A tyrosine sits at the end of a strand in this site, beside a loop bearing leucines and near several acidic side chains. It belongs to the target, a DUF1795 domain-containing protein from Crateriforma.

Target sequence: MPAEFNDHGLRFMYPDNWTVAQDDGSDDAQGVTLELPNGGFLAVEWTDPALTDAQVLAQVGQAMAAEYEDLESESIENADPAAPPTMEFRFYYLDLLIQSRVVLLSSQQRRMLVQIQAEDRDFIANEQVFQAILVQLQNQD

The starting design is a helical minibinder of 67 residues: MSEIEREMALLLFALHRQFQRRYARAGKPSISFSEFKRLIRENLEELREDEGLSAEEVAVVEALLDR

This is the structural model for those sequences.
Amino acid sequence: MPAEFNDHGLRFMYPDNWTVAQDDGSDDAQGVTLELPNGGFLAVEWTDPALTDAQVLAQVGQAMAAEYEDLESESIENADPAAPPTMEFRFYYLDLLIQSRVVLLSSQQRRMLVQIQAEDRDFIANEQVFQAILVQLQNQD
Amino acid sequence: MSEIEREMALLLFALHRQFQRRYARAGKPSISFSEFKRLIRENLEELREDEGLSAEEVAVVEALLDR
């Protein structure tokens, strides 16, 4: 059964066995995080409008590289110029292969950074759900 | 890796990320893997109770922490 998130100007459906993370209690929310049952997450964050897409993605890449020594990263080549900018990262945690995908979405004068991260099998199993949420985020209002 | 090892590694990964979020909210540097392992060892019985872990699962967690 799907649940509905409807807050901070965002509306989307998500699986009801995922959890909306309790943040630090800030209502001026830098974003929202959905947690999957096995440690994965999908996080949405508003970006600084003074930064270009390339600058935002570079900052994400730098933060990821500083945190994970053996990080592999890849910019996704987009044949469709309308496709959103995307980066992917892979790293190991206790022999788990972790995938992280970062997408920049623009909807109605706002740019969102969406990060999806999960262990490899969980990422594959939830790919269609992740894509459905991305579509909903792009079609706000 | 075995399914039990995978499940316990995923548990540790999720907990590590939760600690990192708590540290970031408090303005602290990210928790290192060594510090995270120490905290889990110190609180292993509480973890066992909270997650309902079997003795086999606890042994797997201990083995993963020793890597």
């Amino acid at each position: 059964m799907p649940a509905e998130f409807n807050d901070h100007g965002l509306r989307f459906m998500y699986p009801d066995n995922w959890t909306v993370a309790q943040d630090d209690g800030s209502d001026d929310a830098q974003g929202v995080t959905l947690e999957l049952p096995n440690g994965g997450f999908l996080a949405v964050e508003w970006t600084d409008p003074a930064l270009t897409d390339a600058q935002v993605l570079a900052q994400v890449g730098q933060a990821m590289a500083a945190e994970y020594e053996d990080l592999e990263s890849e910019s996704i080549e987009n044949a469709d110029p309308a496709a959103p900018p995307t980066m992917e990262f892979r790293f190991y945690y206790l022999d788990l292969l972790i995938q992280s995908r970062v997408v920049l979405l623009s909807s109605q004068q706002r740019r969102m950074l969406v990060q999806i991260q999960a262990e490899d099998r969980d990422f594959i199993a939830n790919e269609q759900v992740f894509q459905a949420i991305l579509v909903q985020l792009q079609n706000q209002d | 890796m075995s399914e039990i090892e995978r499940e316990m590694a995923l548990l540790l990964f999720a907990l590590h990320r939760q600690f990192q979020r708590r540290y970031a909210r408090a303005g602290k540097p990210s928790i290192s893997f060594s510090e995270f392992k120490r905290l889990i060892r110190e609180n292993l019985e509480e973890l066992r109770e909270d997650e309902g872990l079997s003795a086999e699962e606890v042994a797997v967690v201990e083995a993963l922490l020793d890597r």

All structures and binding changes described here are a model's predictions, not laboratory observations.

## Design 1: Arg21Thr

Problem: What does Arg21Thr, in the binder's first helix, do to the starting design?

Solution: It is predicted to be harmless. Threonine only grazes target Glu35, where arginine forms a salt bridge, and binder Arg25 gains contact with target Gln22. The bridge appears dispensable here, but the starting design remains the current lead.

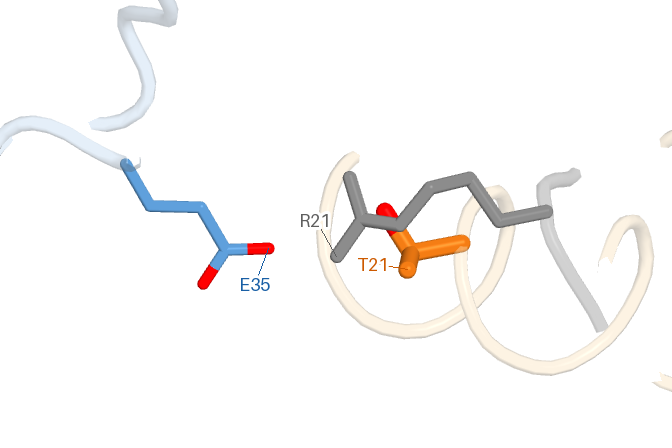
Arg21Thr beside target Glu35, with the old side chain gray, the new one orange and target residues blue. Throughout, dashed lines are the polar contacts of just the one model drawn; the text goes by what most predictions agree on, which may be fewer bonds.

## Design 2: His16Leu

Problem: How does His16Leu, midway along the first helix, fare?

Solution: The modelled interaction gets much weaker, and the change is dropped. Histidine both rests against target Tyr93 and hydrogen-bonds to it. Leucine still touches the tyrosine but has no polar atoms in its side chain, so the missing bond is a likely cause. Binder Met1 also loses contact with target Leu96.

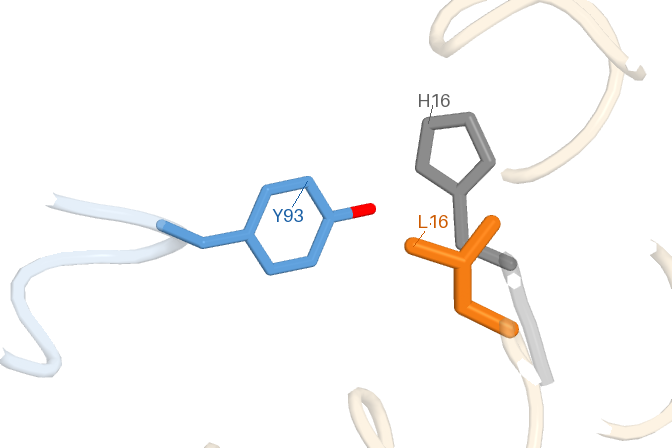
His16Leu beside target Tyr93.

## Design 3: Arg25Glu

Problem: What follows from Arg25Glu, a charge reversal late in the first helix?

Solution: Predicted binding hardly moves, and the current lead stays. Arginine lies against target Asp23, whereas glutamate only brushes Asp23 and Asp24. It may sit too loosely against this acidic loop for repulsion to matter.

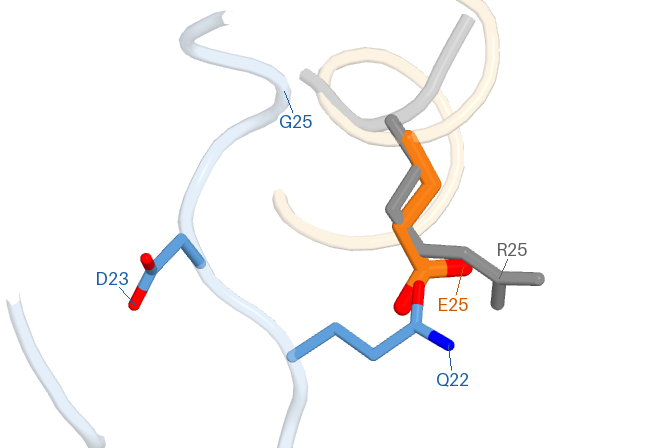
Arg25Glu with target Gln22, Asp23 and Gly25, the old binder overlaid on the new pose.

## Design 4: Arg6Leu

Problem: What is the effect of Arg6Leu, early in the first helix?

Solution: It is a predicted loss and is not kept. Arginine forms salt bridges with target Glu119 and Asp122, despite lying against the like-charged target Arg121. Leucine makes neither bridge and scarcely reaches target Leu96 and Arg121, so it is probably too short and nonpolar for this spot. Binder Glu3 also loses its bridge to target Arg121, while binder Leu12 gains a backbone hydrogen bond to target Tyr93.

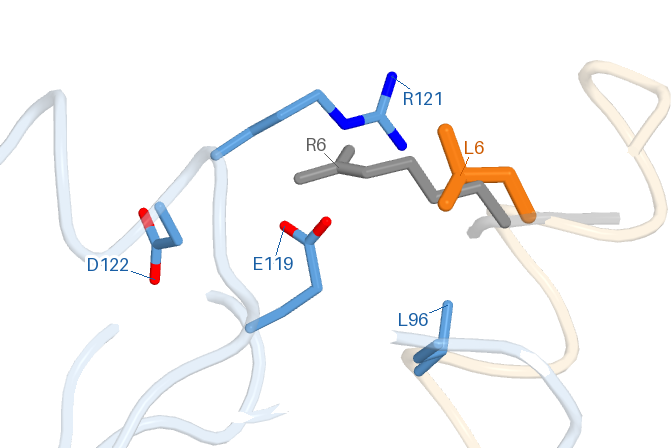
Arg6Leu among target Leu96, Glu119, Arg121 and Asp122.

## Design 5: Gln20Lys

Problem: What happens when Gln20Lys adds a positive charge to the first helix?

Solution: The design is more likely to bind, by the model, and becomes the current lead. Glutamine hydrogen-bonds to Glu67 on a target helix, while lysine lies along that residue and forms a salt bridge with it. Pairing the acid with a full opposite charge plausibly explains the gain.

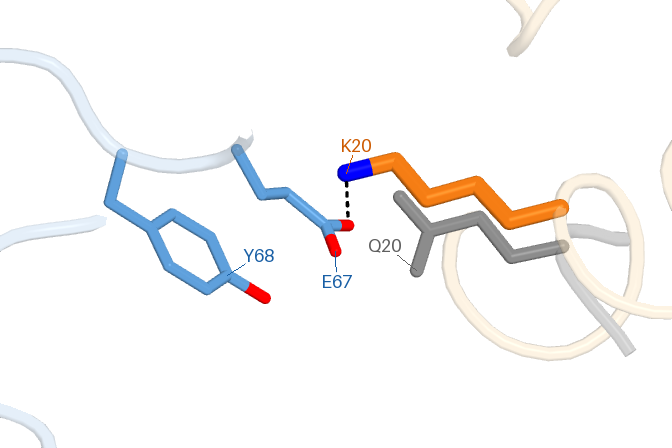
Gln20Lys near target Glu67 and Tyr68.

## Design 6: Ser32Thr

Problem: With Lys20 in place, how does Ser32Thr in a binder loop compare?

Solution: The calculation has no preference, so serine stays. Neither residue makes lasting contact with the target, which likely leaves the extra methyl group nothing to contribute.

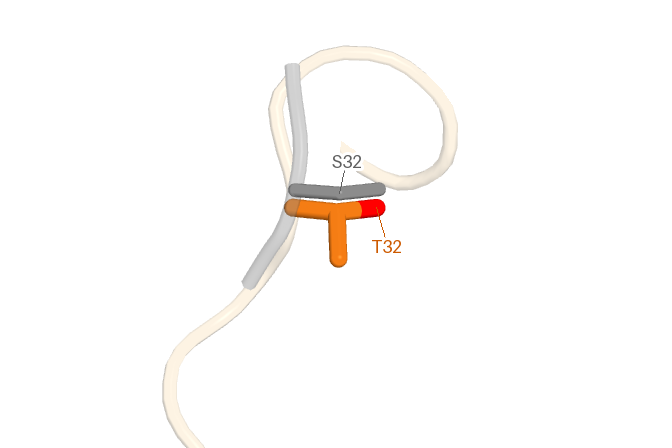
Ser32Thr, with no target residue near enough to draw.

## Design 7: Ala14Gly

Problem: What comes of Ala14Gly, which removes a methyl group from the first helix?

Solution: The modelled interaction is about as strong as before, and the current lead stands. Alanine only skims target Gly39, and glycine has no stable contact, so there seems little to lose.

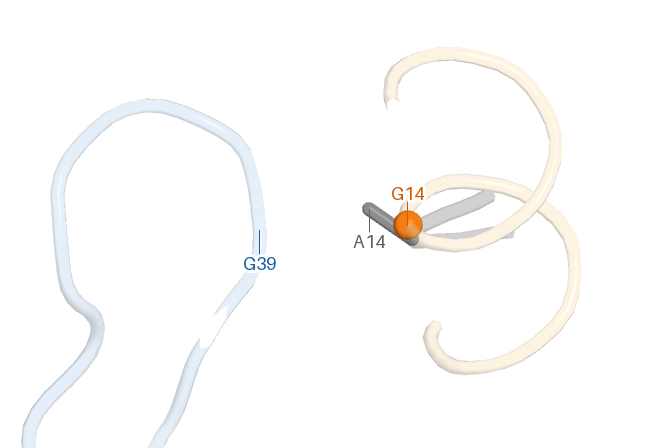
Ala14Gly beside target Gly39.

## Design 8: Glu7Gln

Problem: How does the binder respond when Glu7Gln neutralizes an acid in its first helix?

Solution: The change is predicted to be harmless, though it is not adopted. Glutamate has no settled partner on the target, and glutamine's glancing touch on target Asn38 apparently adds little.

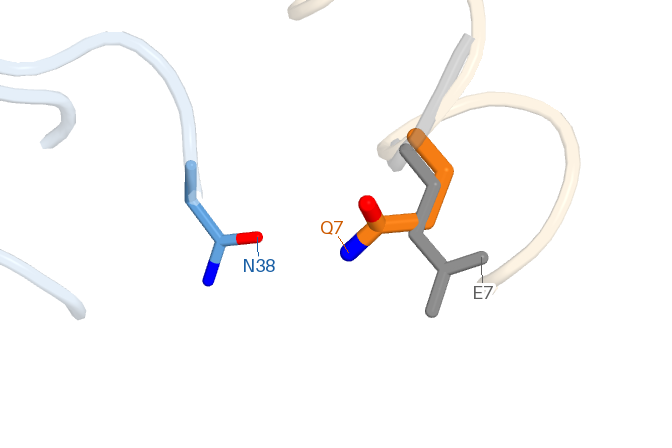
Glu7Gln near target Asn38.

## Design 9: Arg67Gln

Problem: What does Arg67Gln do at the binder's C-terminus?

Solution: It brings neither a predicted gain nor a loss, and arginine is retained. A salt bridge to target Asp95 gives way to faint contact with target Leu94 and Asp95. An ion pair at a chain end may be worth little, since such ends tend to be mobile and exposed to water.

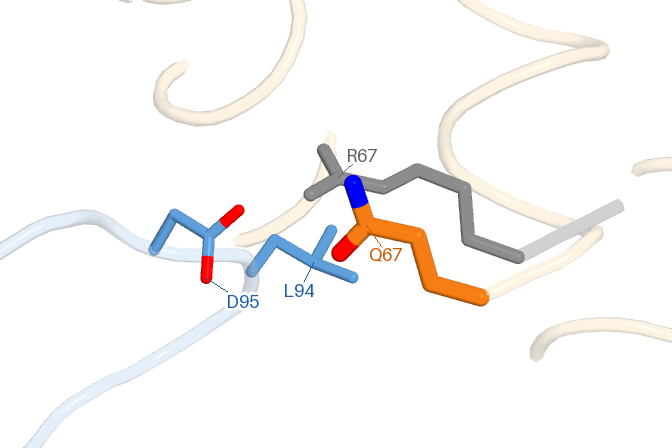
Arg67Gln with target Leu94 and Asp95.

## Design 10: Ala9Tyr

Problem: Where does Ala9Tyr, adding an aromatic ring to the first helix, leave the design?

Solution: It is far less likely to bind, by the model, so alanine stays. Alanine nestles against target Leu94 and Leu96. Tyrosine keeps both contacts and also touches and hydrogen-bonds to target Asp95, while binder Arg17 gains a hydrogen bond to the backbone of target Gly39. However, binder Leu12 comes away from target Leu94. The ring may wedge the helix off this loop, outweighing the added contacts.

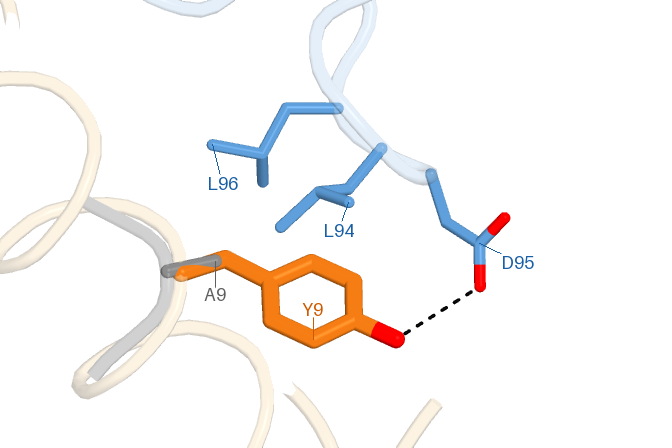
Ala9Tyr against target Leu94, Asp95 and Leu96.

## Design 11: Leu10Phe

Problem: How does Leu10Phe, one residue further along the helix, turn out?

Solution: It is strongly disfavored by the calculation and is set aside. Like leucine, phenylalanine meets target Leu96 and Glu119, and it reaches target Asn38 too. Yet binder Arg6 loses its bridge to target Asp122, and binder Met1 and Phe13 part from target Leu96 and Phe91, respectively. These scattered losses suggest that the larger, stiffer side chain shifts how the helix sits.

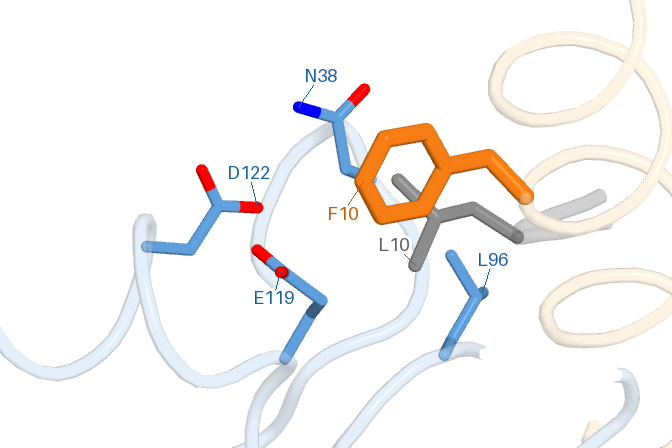
Leu10Phe among target Asn38, Leu96, Glu119 and Asp122.

## Design 12: Leu11Arg

Problem: What results when Leu11Arg trades a hydrophobic residue for a charged one in the first helix?

Solution: Predicted binding stays level, and the current lead is unchanged. Neither side chain consistently touches the target, so this position probably points away from the interface.

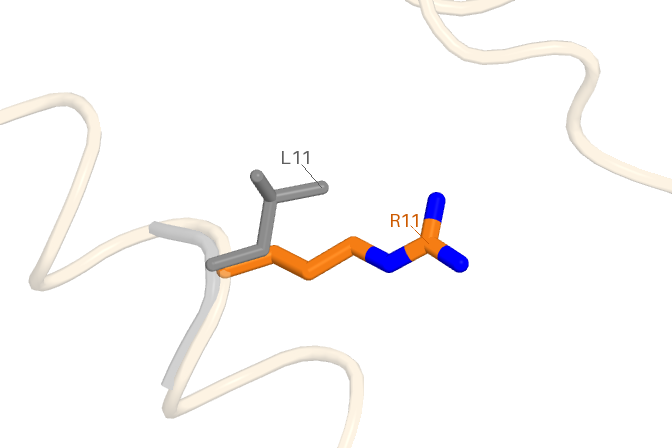
Leu11Arg, with no target residue within drawing range.

## Design 13: Arg6Tyr

Problem: What does Arg6Tyr do near the start of the first helix?

Solution: It is predicted to be helpful and joins Lys20 in the current lead. Tyrosine gives up arginine's salt bridges but hydrogen-bonds to target Glu119 and fits against target Leu96, Glu119 and Arg121. It also removes a positive charge beside target Arg121. Leucine does that too and is disfavored, so the ring's reach and its hydroxyl probably matter.

Elsewhere, binder Phe13 trades contact with target Phe91 for Gly39, and binder Arg21 settles against target Glu35. Binder Lys20 lies less snugly on target Glu67 but keeps its bridge.

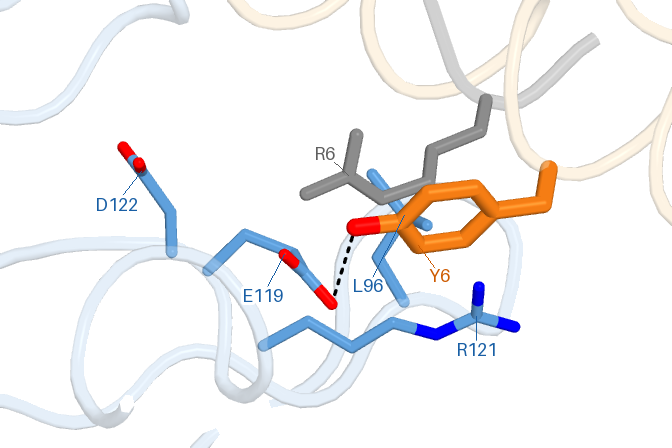
Arg6Tyr among target Leu96, Glu119, Arg121 and Asp122.

## Design 14: Arg17His

Problem: How does Arg17His, in the first helix, compare with the current lead?

Solution: The modelled interaction gets weaker, so arginine stays. In the current lead it forms a salt bridge with target Glu35 and lies across target Gly39 and Phe41. Histidine, shorter and mostly neutral, keeps only Phe41, and binder Arg21 no longer rests against target Glu35. A new hydrogen bond from binder Lys20 to target Tyr68 apparently cannot compensate.

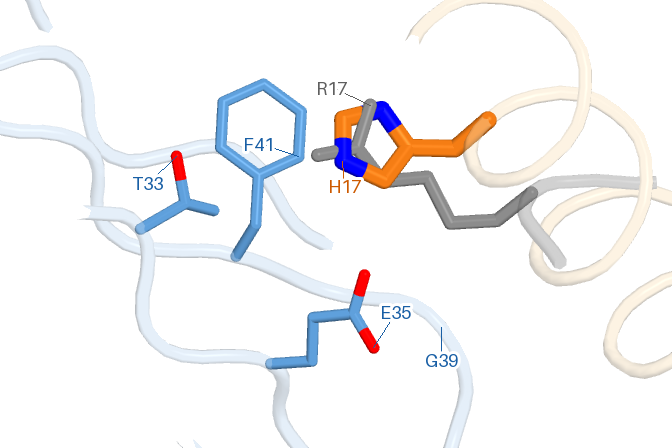
Arg17His with target Thr33, Glu35, Gly39 and Phe41.

## Design 15: Arg48Lys

Problem: What is the outcome of Arg48Lys in the binder's second helix?

Solution: The design is about equally likely to bind, by the model, and the change is not carried forward. The charge is preserved, and neither residue holds a contact with the target.

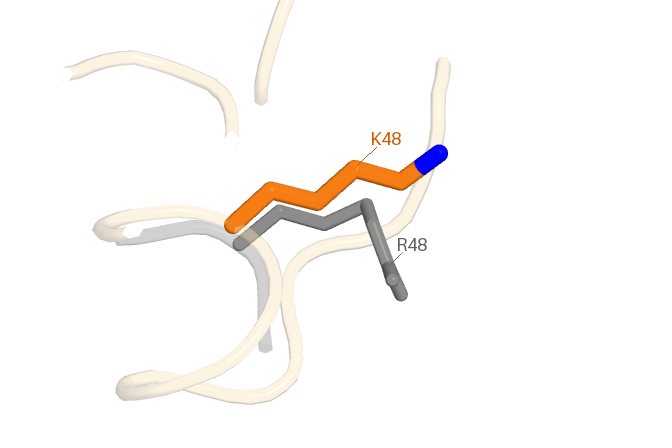
Arg48Lys, with no target residue close enough to show.

## Design 16: Asp66Asn

Problem: What does Asp66Asn do in the binder's third helix?

Solution: It is predicted to be neutral, leaving the current lead in place. Neither the acid nor the amide engages the target in a lasting way, which may be why the charge is unimportant.

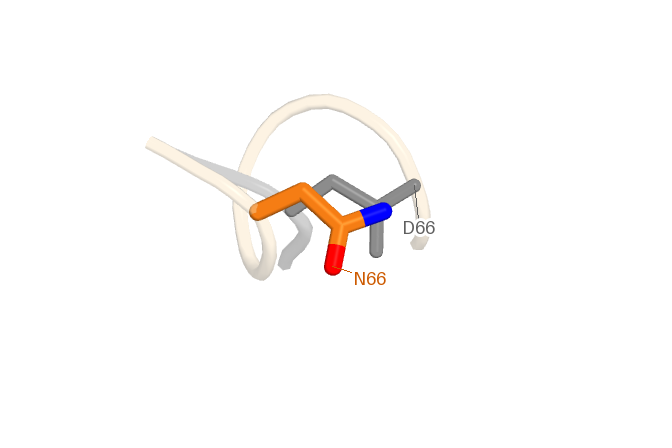
Asp66Asn, with no target residue near enough to appear.

## What this target wants from a binder

The best design overall is design 13, carrying Arg6Tyr + Gln20Lys. It shows a large predicted gain over the start, and the model is confident in its interface.

Final sequence: MSEIEYEMALLLFALHRQFKRRYARAGKPSISFSEFKRLIRENLEELREDEGLSAEEVAVVEALLDR

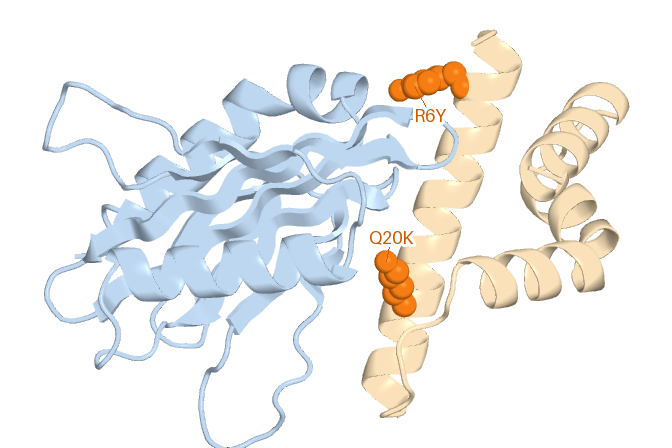
The final complex, with the target pale blue, the binder pale orange and the Arg6Tyr + Gln20Lys side chains as orange spheres.

The predictions favor an interface carried by the binder's first helix, with a closely fitted hydrophobic center. Small Ala9 suits the target's Leu94 to Leu96 loop, and aliphatic Leu10 suits the space by target Glu119. Binder Leu12 and Phe13, with Phe33 from the second helix, cover the patch around target Tyr93 and Leu94, though no change tests them.

Around this center, the model prefers polar groups that reach specific partners. These are a tyrosine at binder position 6 for target Glu119, a histidine at 16 for target Tyr93, and long positive side chains at 17 and 20 for target Glu35 and Glu67.

The calculation disfavors the bulky rings tried at binder positions 9 and 10, leucine at 6 or 16, and histidine at 17. It is largely indifferent to single replacements of binder Arg21, Arg25 and Arg67, and to the changes tried at positions that make little or no contact with the target.